Fitting an antibody to a charged site on ribosomal protein eL31

This site on the large ribosomal subunit protein eL31, from unclassified Candidatus Heimdallarchaeota, posed a problem of mixed chemistry. Acidic and basic side chains lay among nonpolar ones, so the binder, an antibody Fv, had to complement both charges while covering the greasy surface between them. All effects on binding were inferred from computed structures of the complex and computed assessments of their interfaces, not measured.

Target sequence: MSEDIKDLDSEIIDQRTVTISFSKPVYGDNVPRRKRTPHALKYLKNIIQRHWDVDNVIIDPEVNRAIWKRGIQYPPRKITVKIIKSEEDSVEVFLAD

Starting antibody: VH: EVQLQESGAELVRPGTSVKMSCKAAGYTFTKYEMGWVKQRPGHGLEWIGDIYPEFDILNYNEKFKGKATLTADTSSSTAYMQLSSLTSEDSALYYCARDNYKKGHPNIYWGQGTLVTVSA VL: DIVMTQSPASLSASVGETVTITCRASENVHRLLTWYQQKQGKSPQLLVYNANKLHEGVPSRFSGSGSGTQFSLKINSLQPEDFGSYYCQHRSEDPYTFGTGTKLEIK

Here is the predicted structure of the unmutated complex.
């Protein structure tokens, strides 16, 4: 049930699989426990925006569900995502494992 | 005028380690990946891995995990690769190469290569 | 790992000829295929990215084509400075493997 990535890919410009750690930027000092999971998602979007120099980062629902799986206080320590660019100003982010 | 200056040739013994450097100039070091590529004489090219210095993100070719260790020093704009447990198969020319993430535009700039010779 | 196979392994041609080098991937790499030129004693240089897009400063006599698993690099009207080795590389997934290489020799 994971064929959706292939169906979206009529013209891929770039794709990458990366593992992003939340240990320091999310579980570090001064991040309130009730803000950890939203902060992890913001951090992920920020890294991808800066890395690919794009305005539009579209997070697949499965990525969002993986980050929220243990609630607002306990995002995963890291996440591995596949980033696919099919347009110049946007990328899509899918769960890779 | 992007420039990548690699460290000089190394003649080393089997079983030892070597650490080579790639000093970057002419661009914002933390904004781009630095990749490493192996070329043996008469052979093709092998991608070893890359490092994104701003976030200390590392990607390794599984073949080189445990063999190669990539690091970066942002204060000196220098990327490093250490090779461990050297054997004759590690004798090769090693390039650093800056990758370009923007708009999917790939590697643009290469260092001159560091020759490693492993001999008894 | 995706295996990249180039043909021919070596090629002799005269100035003014047109040559074509091919690259085959063992799996679909979409259009995420890059061509490099390596002149003797020099570092590799980017020629073509995303299968058919010329890198800045590359002469228009170079062209790339293909998608999926089959790709070609064509050099029209070969010049003396074009001899050397040519490599393809896919950038679809880790590891980003290179082709086996093609040595282009001037006859």
């Amino acid at each position: 049930m994971s064929e959706d990535i292939k169906d979206l890919d009529s013209e891929i410009i770039d794709q990458r699989t990366v593992t992003i750690s939340f240990s320091k930027p999310v579980y570090g000092d001064n991040v309130p426990r009730r803000k950890r999971t939203p902060h992890a998602l913001k951090y992920l979007k920020n890294i991808i925006q800066r890395h690919w120099d794009v305005d539009n980062v579209i997070i697949d629902p499965e990525v969002n569900r993986a980050i929220w799986k243990r609630g607002i206080q306990y995002p995963p320590r890291k996440i591995t995502v596949k980033i696919i660019k099919s347009e110049e100003d946007s990328v899509e982010v899918f769960l890779a494992d | 005028e992007v420039q990548l200056q690699e460290s000089g040739a190394e003649l080393v013994r089997p079983g030892t380690s070597v650490k080579m450097s790639c000093k970057a100039a002419g661009y914002t070091f933390t904004k781009y990946e630095m990749g490493w590529v192996k070329q043996r004489p008469g052979h093709g090219l092998e991608w070893i891995g890359d490092i994104y210095p701003e976030f200390d993100i590392l990607n390794y070719n599984e073949k080189f995990k445990g063999k190669a260790t990539l690091t970066a020093d942002t204060s000196s704009s220098t990327a490093y690769m250490q090779l461990s447990s050297l054997t004759s198969e590690d004798s090769a020319l090693y390039y650093c190469a800056r990758d370009n993430y923007k708009k999917g535009h790939p590697n643009i700039y290469w260092g001159q290569g560091t020759l490693v010779t492993v001999s008894a | 790992d995706i295996v990249m196979t180039q043909s021919p392994a070596s090629l002799s041609a005269s100035v003014g000829e047109t040559v074509t080098i091919t690259c085959r991937a063992s799996e679909n790499v979409h259009r995420l295929l890059t061509w490099y030129q390596q002149k003797q004693g020099k570092s590799p240089q980017l020629l073509v990215y995303n299968a058919n897009k010329l890198h800045e400063g590359v002469p228009s006599r170079f062209s790339g084509s293909g998608s999926g698993t089959q790709f070609s690099l064509k050099i029209n009207s070969l010049q003396p400075e074009d001899f050397g080795s040519y490599y393809c590389q896919h950038r679809s997934e880790d590891p980003y493997t290179f082709g086996t290489g093609t040595k282009l020799e001037i006859k």

Numbering ran sequentially along each chain. In the starting model, heavy-chain E33 and D99 formed salt bridges with target R16, E54 with target R50, and K102 with target D53, while heavy-chain Y52 and Y101 rested against target H51. The light chain covered the target's stretch from E11 to Q15. This antibody was the first baseline, meaning the best design so far, from which each new design was made.

Heavy-chain Y52H, in CDR-H2, was predicted to be neutral. Histidine kept tyrosine's contact with target H51 and added a hydrogen bond to it, while heavy-chain Y101 gained one to target R16. Such bonds may only repay the cost of shedding water, and the baseline stood.

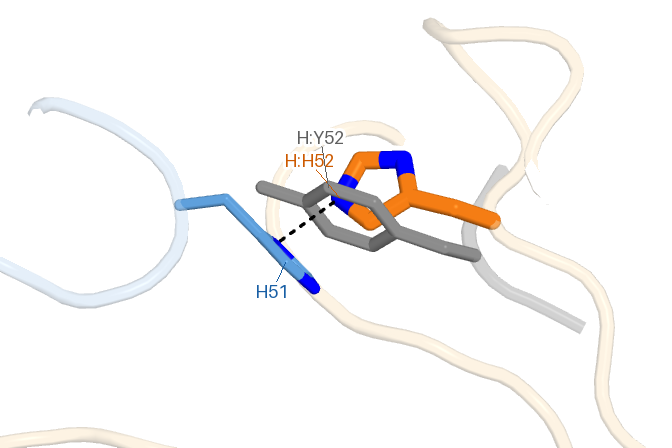
Heavy-chain Y52H beside target H51, with the old side chain gray, the new one orange and the target blue. Here and below, any dashes link polar atoms that lie close in one sampled model; a bond that most other predictions lack is treated as absent in the text.

Light-chain H30R, in CDR-L1, left predicted affinity about the same. Arginine still lay against target I12 and also reached target D9 for a salt bridge, but light-chain R31 lost its bridge to target E11. The changes plausibly cancelled, and the mutation was set aside.

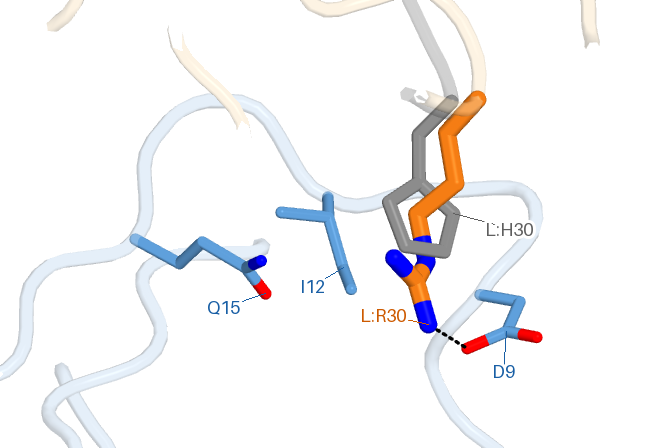
Light-chain H30R with target D9, I12 and Q15.

Heavy-chain Y101V, in CDR-H3, ranked level with the baseline and was not kept. Tyrosine had touched target H51, whereas valine touched target R16 and W52 as well. Broader packing alone apparently offered little here.

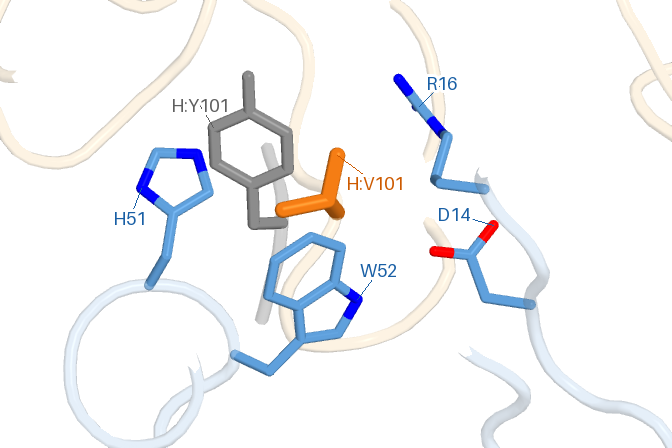
Heavy-chain Y101V with target D14, R16, H51 and W52.

Light-chain N50I, in CDR-L2, made no clear difference in silico. Asparagine's hydrogen bond to the backbone of target I13 gave way to nonpolar contact with that residue, which light-chain L32 now also touched. It seemed an even trade, and asparagine stayed.

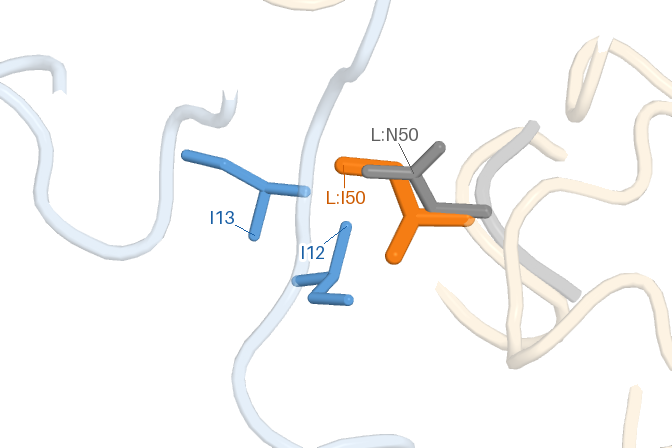
Light-chain N50I with target I12 and I13.

Heavy-chain Y52F was predicted to be neutral and was not adopted. Phenylalanine met target H51 as tyrosine had, suggesting that the hydroxyl contributed little in this background.

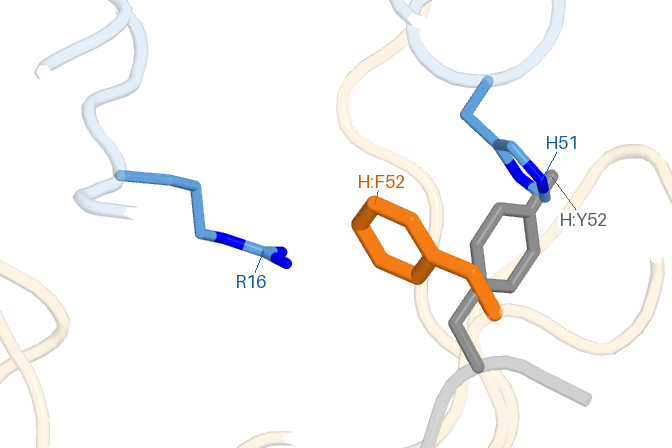
Heavy-chain Y52F with target R16 and H51.

With light-chain R31K, in CDR-L1, predicted affinity held steady. Lysine preserved both the packing and the salt bridge with target E11, so either positive side chain appeared adequate. The baseline kept arginine.

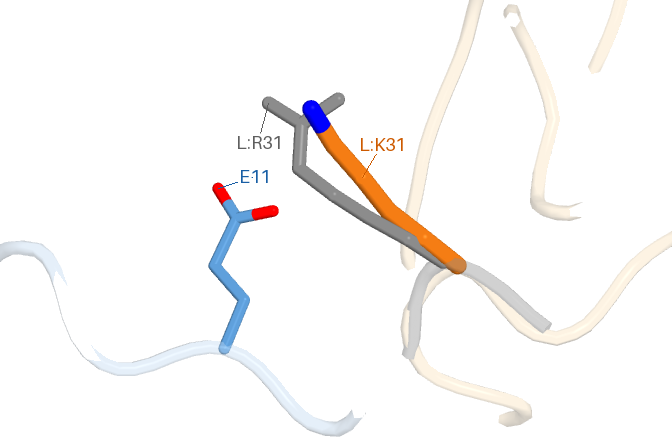
Light-chain R31K with target E11.

Heavy-chain Y101K increased predicted affinity. Lysine retained the contact with target H51 and added a hydrogen bond to the backbone of target R50. Heavy-chain Y52 also bonded to that backbone, and light-chain L32 gained contact with target I13. Unlike tyrosine or valine, lysine carries a charged tip on a flexible hydrocarbon stem, which may have suited a backbone carbonyl near the end of the target's helix. This design became the baseline.

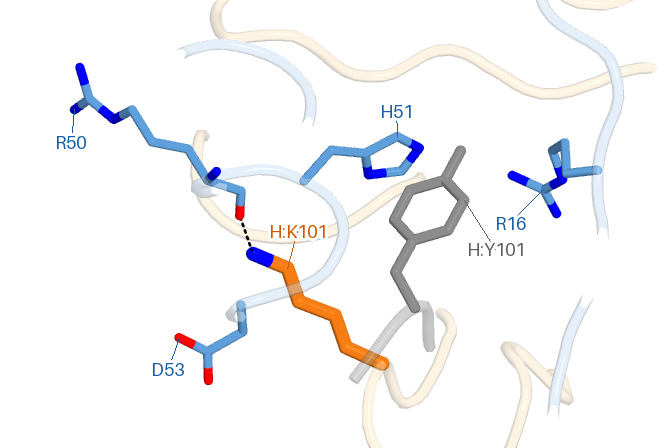
Heavy-chain Y101K with target R16, R50, H51 and D53.

Light-chain L32F/S92P ranked far lower and was discarded. In the baseline, CDR-L1's L32 had nestled against target I12, I13 and Q15, while CDR-L3's S92 had hydrogen-bonded to target Q15 through backbone and side chain. The mutant could not be placed reliably on the target. Phenylalanine may have been too bulky, and proline lacks both a hydroxyl and a backbone NH, but their effects were not separated.

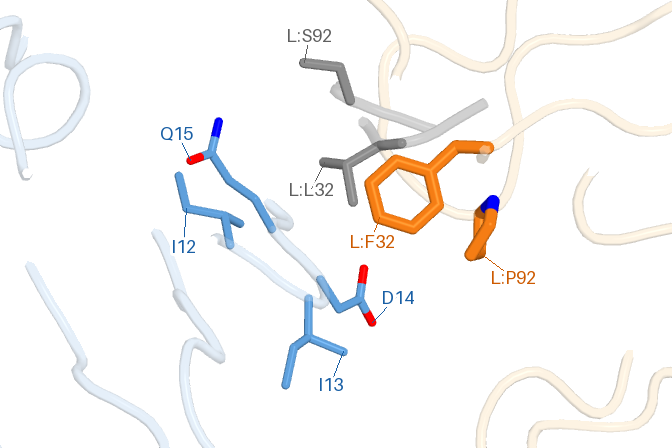
Light-chain L32F/S92P with target I12, I13, D14 and Q15.

Heavy-chain Y52F combined with light-chain H30R outperformed the baseline in silico. Phenylalanine gave up tyrosine's hydrogen bonds to the target backbone and lay against target R50 as well as H51. The new arginine simply kept histidine's contact with target I12. Elsewhere, heavy-chain K101 exchanged its bond to the target R50 backbone for a salt bridge with target D14. Target R16 gained a salt bridge from heavy-chain D50 and contact with heavy-chain N59, and was no longer close to the like charge of light-chain R91.

Better charge pairing could explain the gain. Each mutation had been predicted neutral alone, but neither was tested singly alongside K101, so neither could take the credit. Both entered the baseline.

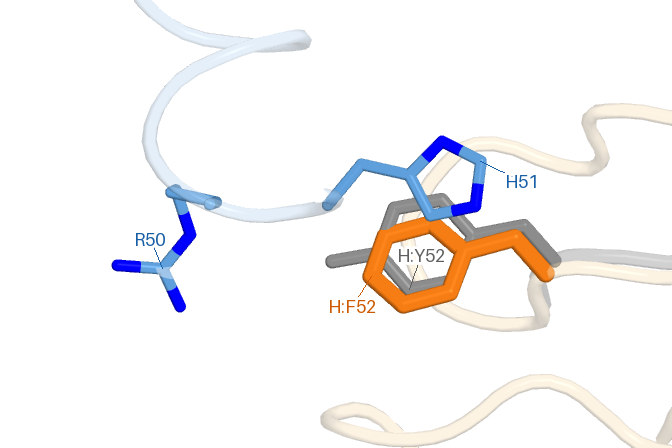
Heavy-chain Y52F with target R50 and H51.

Predicted affinity decreased with heavy-chain F52Y/F55Y, both in CDR-H2. Y55 kept the ring's contacts with target Y43, I47 and R50 and added hydrogen bonds to target N46 and R50, but Y52 no longer lay against target R50. Heavy-chain K101 lost its bridge to target D14, and light-chain R91 again approached target R16. The new bonds seemingly failed to offset poorer charge pairing, and the pair was dropped.

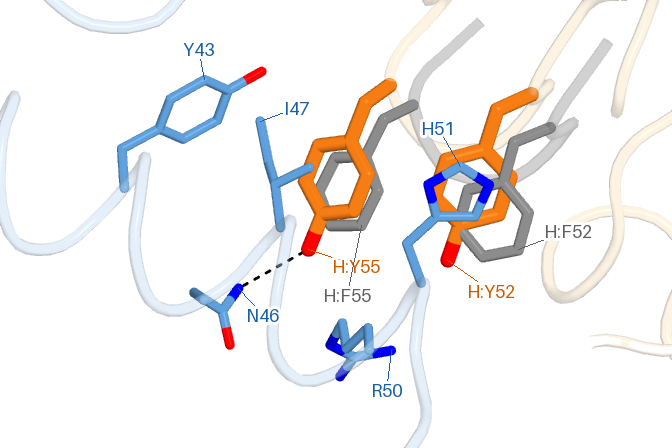
Heavy-chain F52Y/F55Y with target Y43, N46, I47, R50 and H51.

Heavy-chain F52Y with light-chain L32F was predicted to be strongly deleterious and was rejected. No dependable model emerged to show what became of F52's contacts with target R50 and H51, or L32's with target I12, I13 and Q15. Both designs containing L32F had now behaved this way, which suggested crowding by the larger ring without proving it.

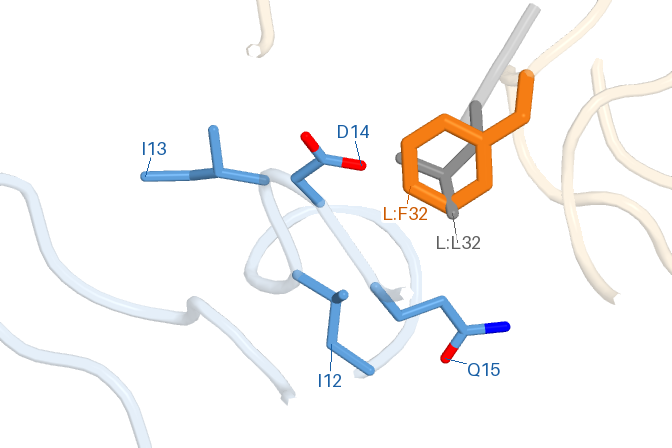
Light-chain L32F with target I12, I13, D14 and Q15.

Heavy-chain H105F, in CDR-H3, greatly underperformed in silico. Neither histidine nor phenylalanine touched the target consistently, yet the salt bridges from heavy-chain K101 to target D14 and from light-chain D94 to target R16 disappeared, as did heavy-chain N59's contact with target R16. Histidine, which was retained, may have supported the loop's shape.

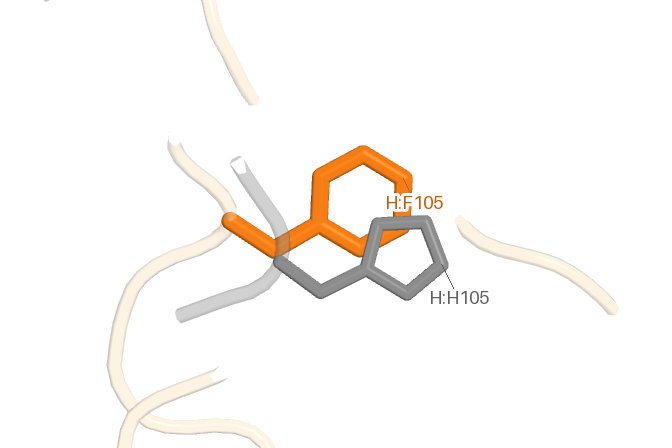
Heavy-chain H105F, with no target residue near enough to draw.

Heavy-chain N59L, in CDR-H2, sharply decreased predicted affinity and was not carried forward. Asparagine had rested against target R16, whereas leucine met target V18. Light-chain D94 lost its bridge to target R16, light-chain R91 came close to that arginine, and heavy-chain F55 lost contact with target Y43. A nonpolar side chain probably unsettled the polar network around target R16.

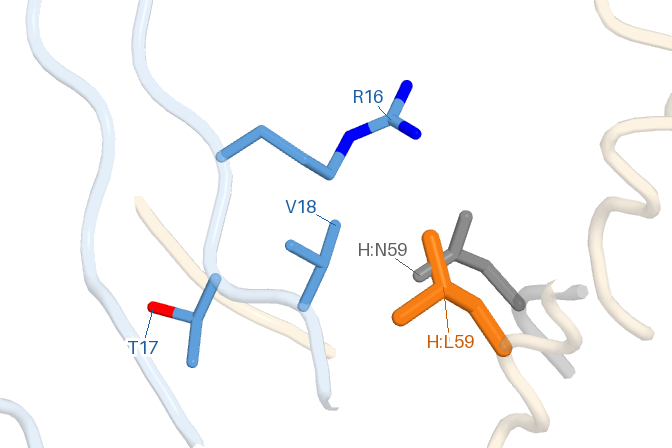
Heavy-chain N59L with target R16, T17 and V18.

Heavy-chain F55Y/K102H ranked lower, leaving the baseline in place. Y55 kept contact with target I47 but not Y43 or R50. H102 still touched target D53, but without lysine's salt bridge to it or the backbone hydrogen bond to target K85, and heavy-chain K101 lost its bridge to target D14. Mostly uncharged, histidine is a weaker partner for aspartate, although either mutation could have caused the decline.

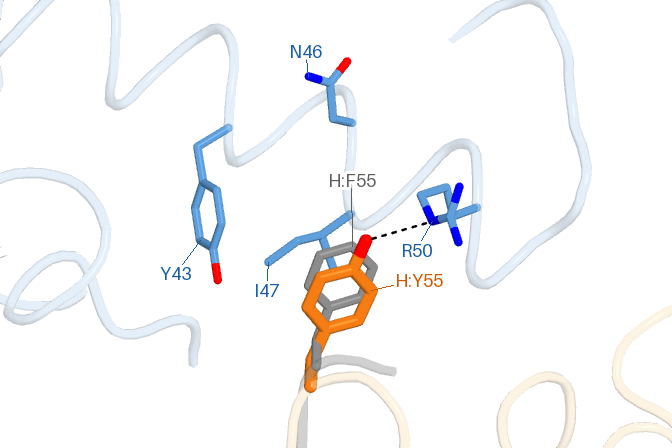
Heavy-chain F55Y with target Y43, N46, I47 and R50.

For heavy-chain F55Y/H105F, the prediction was a large decrease in affinity. Y55 hydrogen-bonded to target R50, but its packing narrowed to target I47, and F105 made no lasting target contact. Light-chain R30 gained a salt bridge to target D9, while heavy-chain K101 and light-chain D94 lost theirs to target D14 and R16. These losses echoed H105F alone, which may have accounted for much of the drop. Neither mutation was kept.

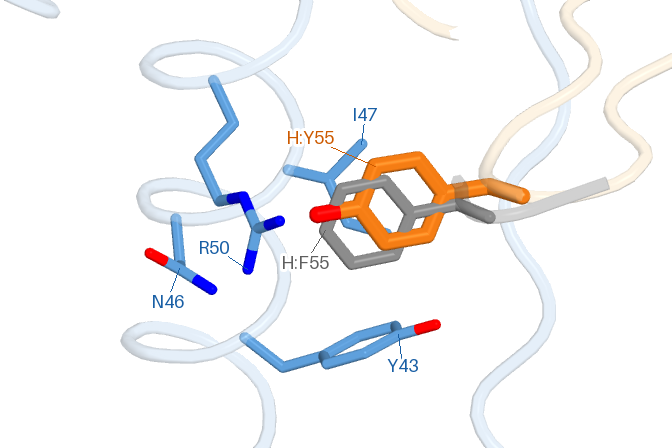
Heavy-chain F55Y with target Y43, N46, I47 and R50.

Heavy-chain G104L/H105F ranked far below the baseline and was discarded. Neither original CDR-H3 residue had steadily touched the target, and the mutant's placement was too uncertain for contacts to explain the result. Replacing flexible glycine may have strained the loop, but H105F alone had already been predicted to be strongly deleterious.

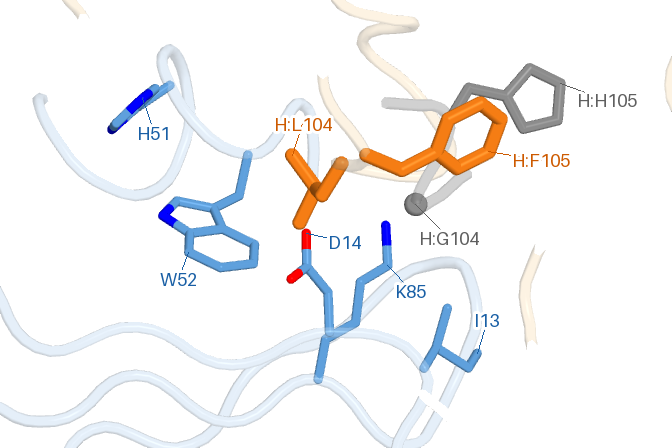
Heavy-chain G104L/H105F laid onto the earlier design's pose, with target I13, D14, H51, W52 and K85.

The best design overall carried heavy-chain Y52F/Y101K and light-chain H30R. It ranked far higher than the starting antibody, with moderate confidence in its predicted interface.

Final antibody: VH: EVQLQESGAELVRPGTSVKMSCKAAGYTFTKYEMGWVKQRPGHGLEWIGDIFPEFDILNYNEKFKGKATLTADTSSSTAYMQLSSLTSEDSALYYCARDNKKKGHPNIYWGQGTLVTVSA VL: DIVMTQSPASLSASVGETVTITCRASENVRRLLTWYQQKQGKSPQLLVYNANKLHEGVPSRFSGSGSGTQFSLKINSLQPEDFGSYYCQHRSEDPYTFGTGTKLEIK

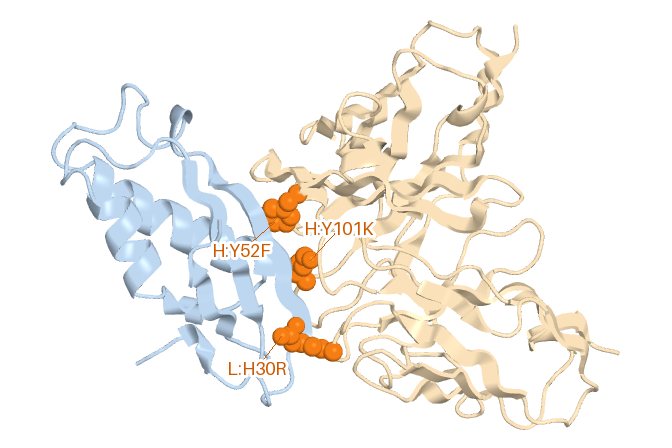
The whole final complex, with the target pale blue, the binder pale orange and side chains that differ from the start as orange spheres.

The predictions favored a binder that surrounded target R16 with acidic and polar groups: heavy-chain E33, D50 and N59, and light-chain D94 and Y96. They favored lysines at heavy-chain 101 and 102 facing target D14 and D53, and phenylalanines at heavy-chain 52 and 55 along the target's helix, where heavy-chain E54 paired with target R50. On the light chain, the preferred arrangement had R30 over target I12, a positive residue at 31 for target E11, a leucine at 32 and a hydrogen-bonding serine at 92. They disfavored leucine at heavy-chain 59 and phenylalanine at heavy-chain 105, even though the latter position had no steady hold on the target. Heavy-chain F55Y, K102H and G104L and light-chain L32F and S92P also looked worth avoiding, though only on the evidence of combined mutations.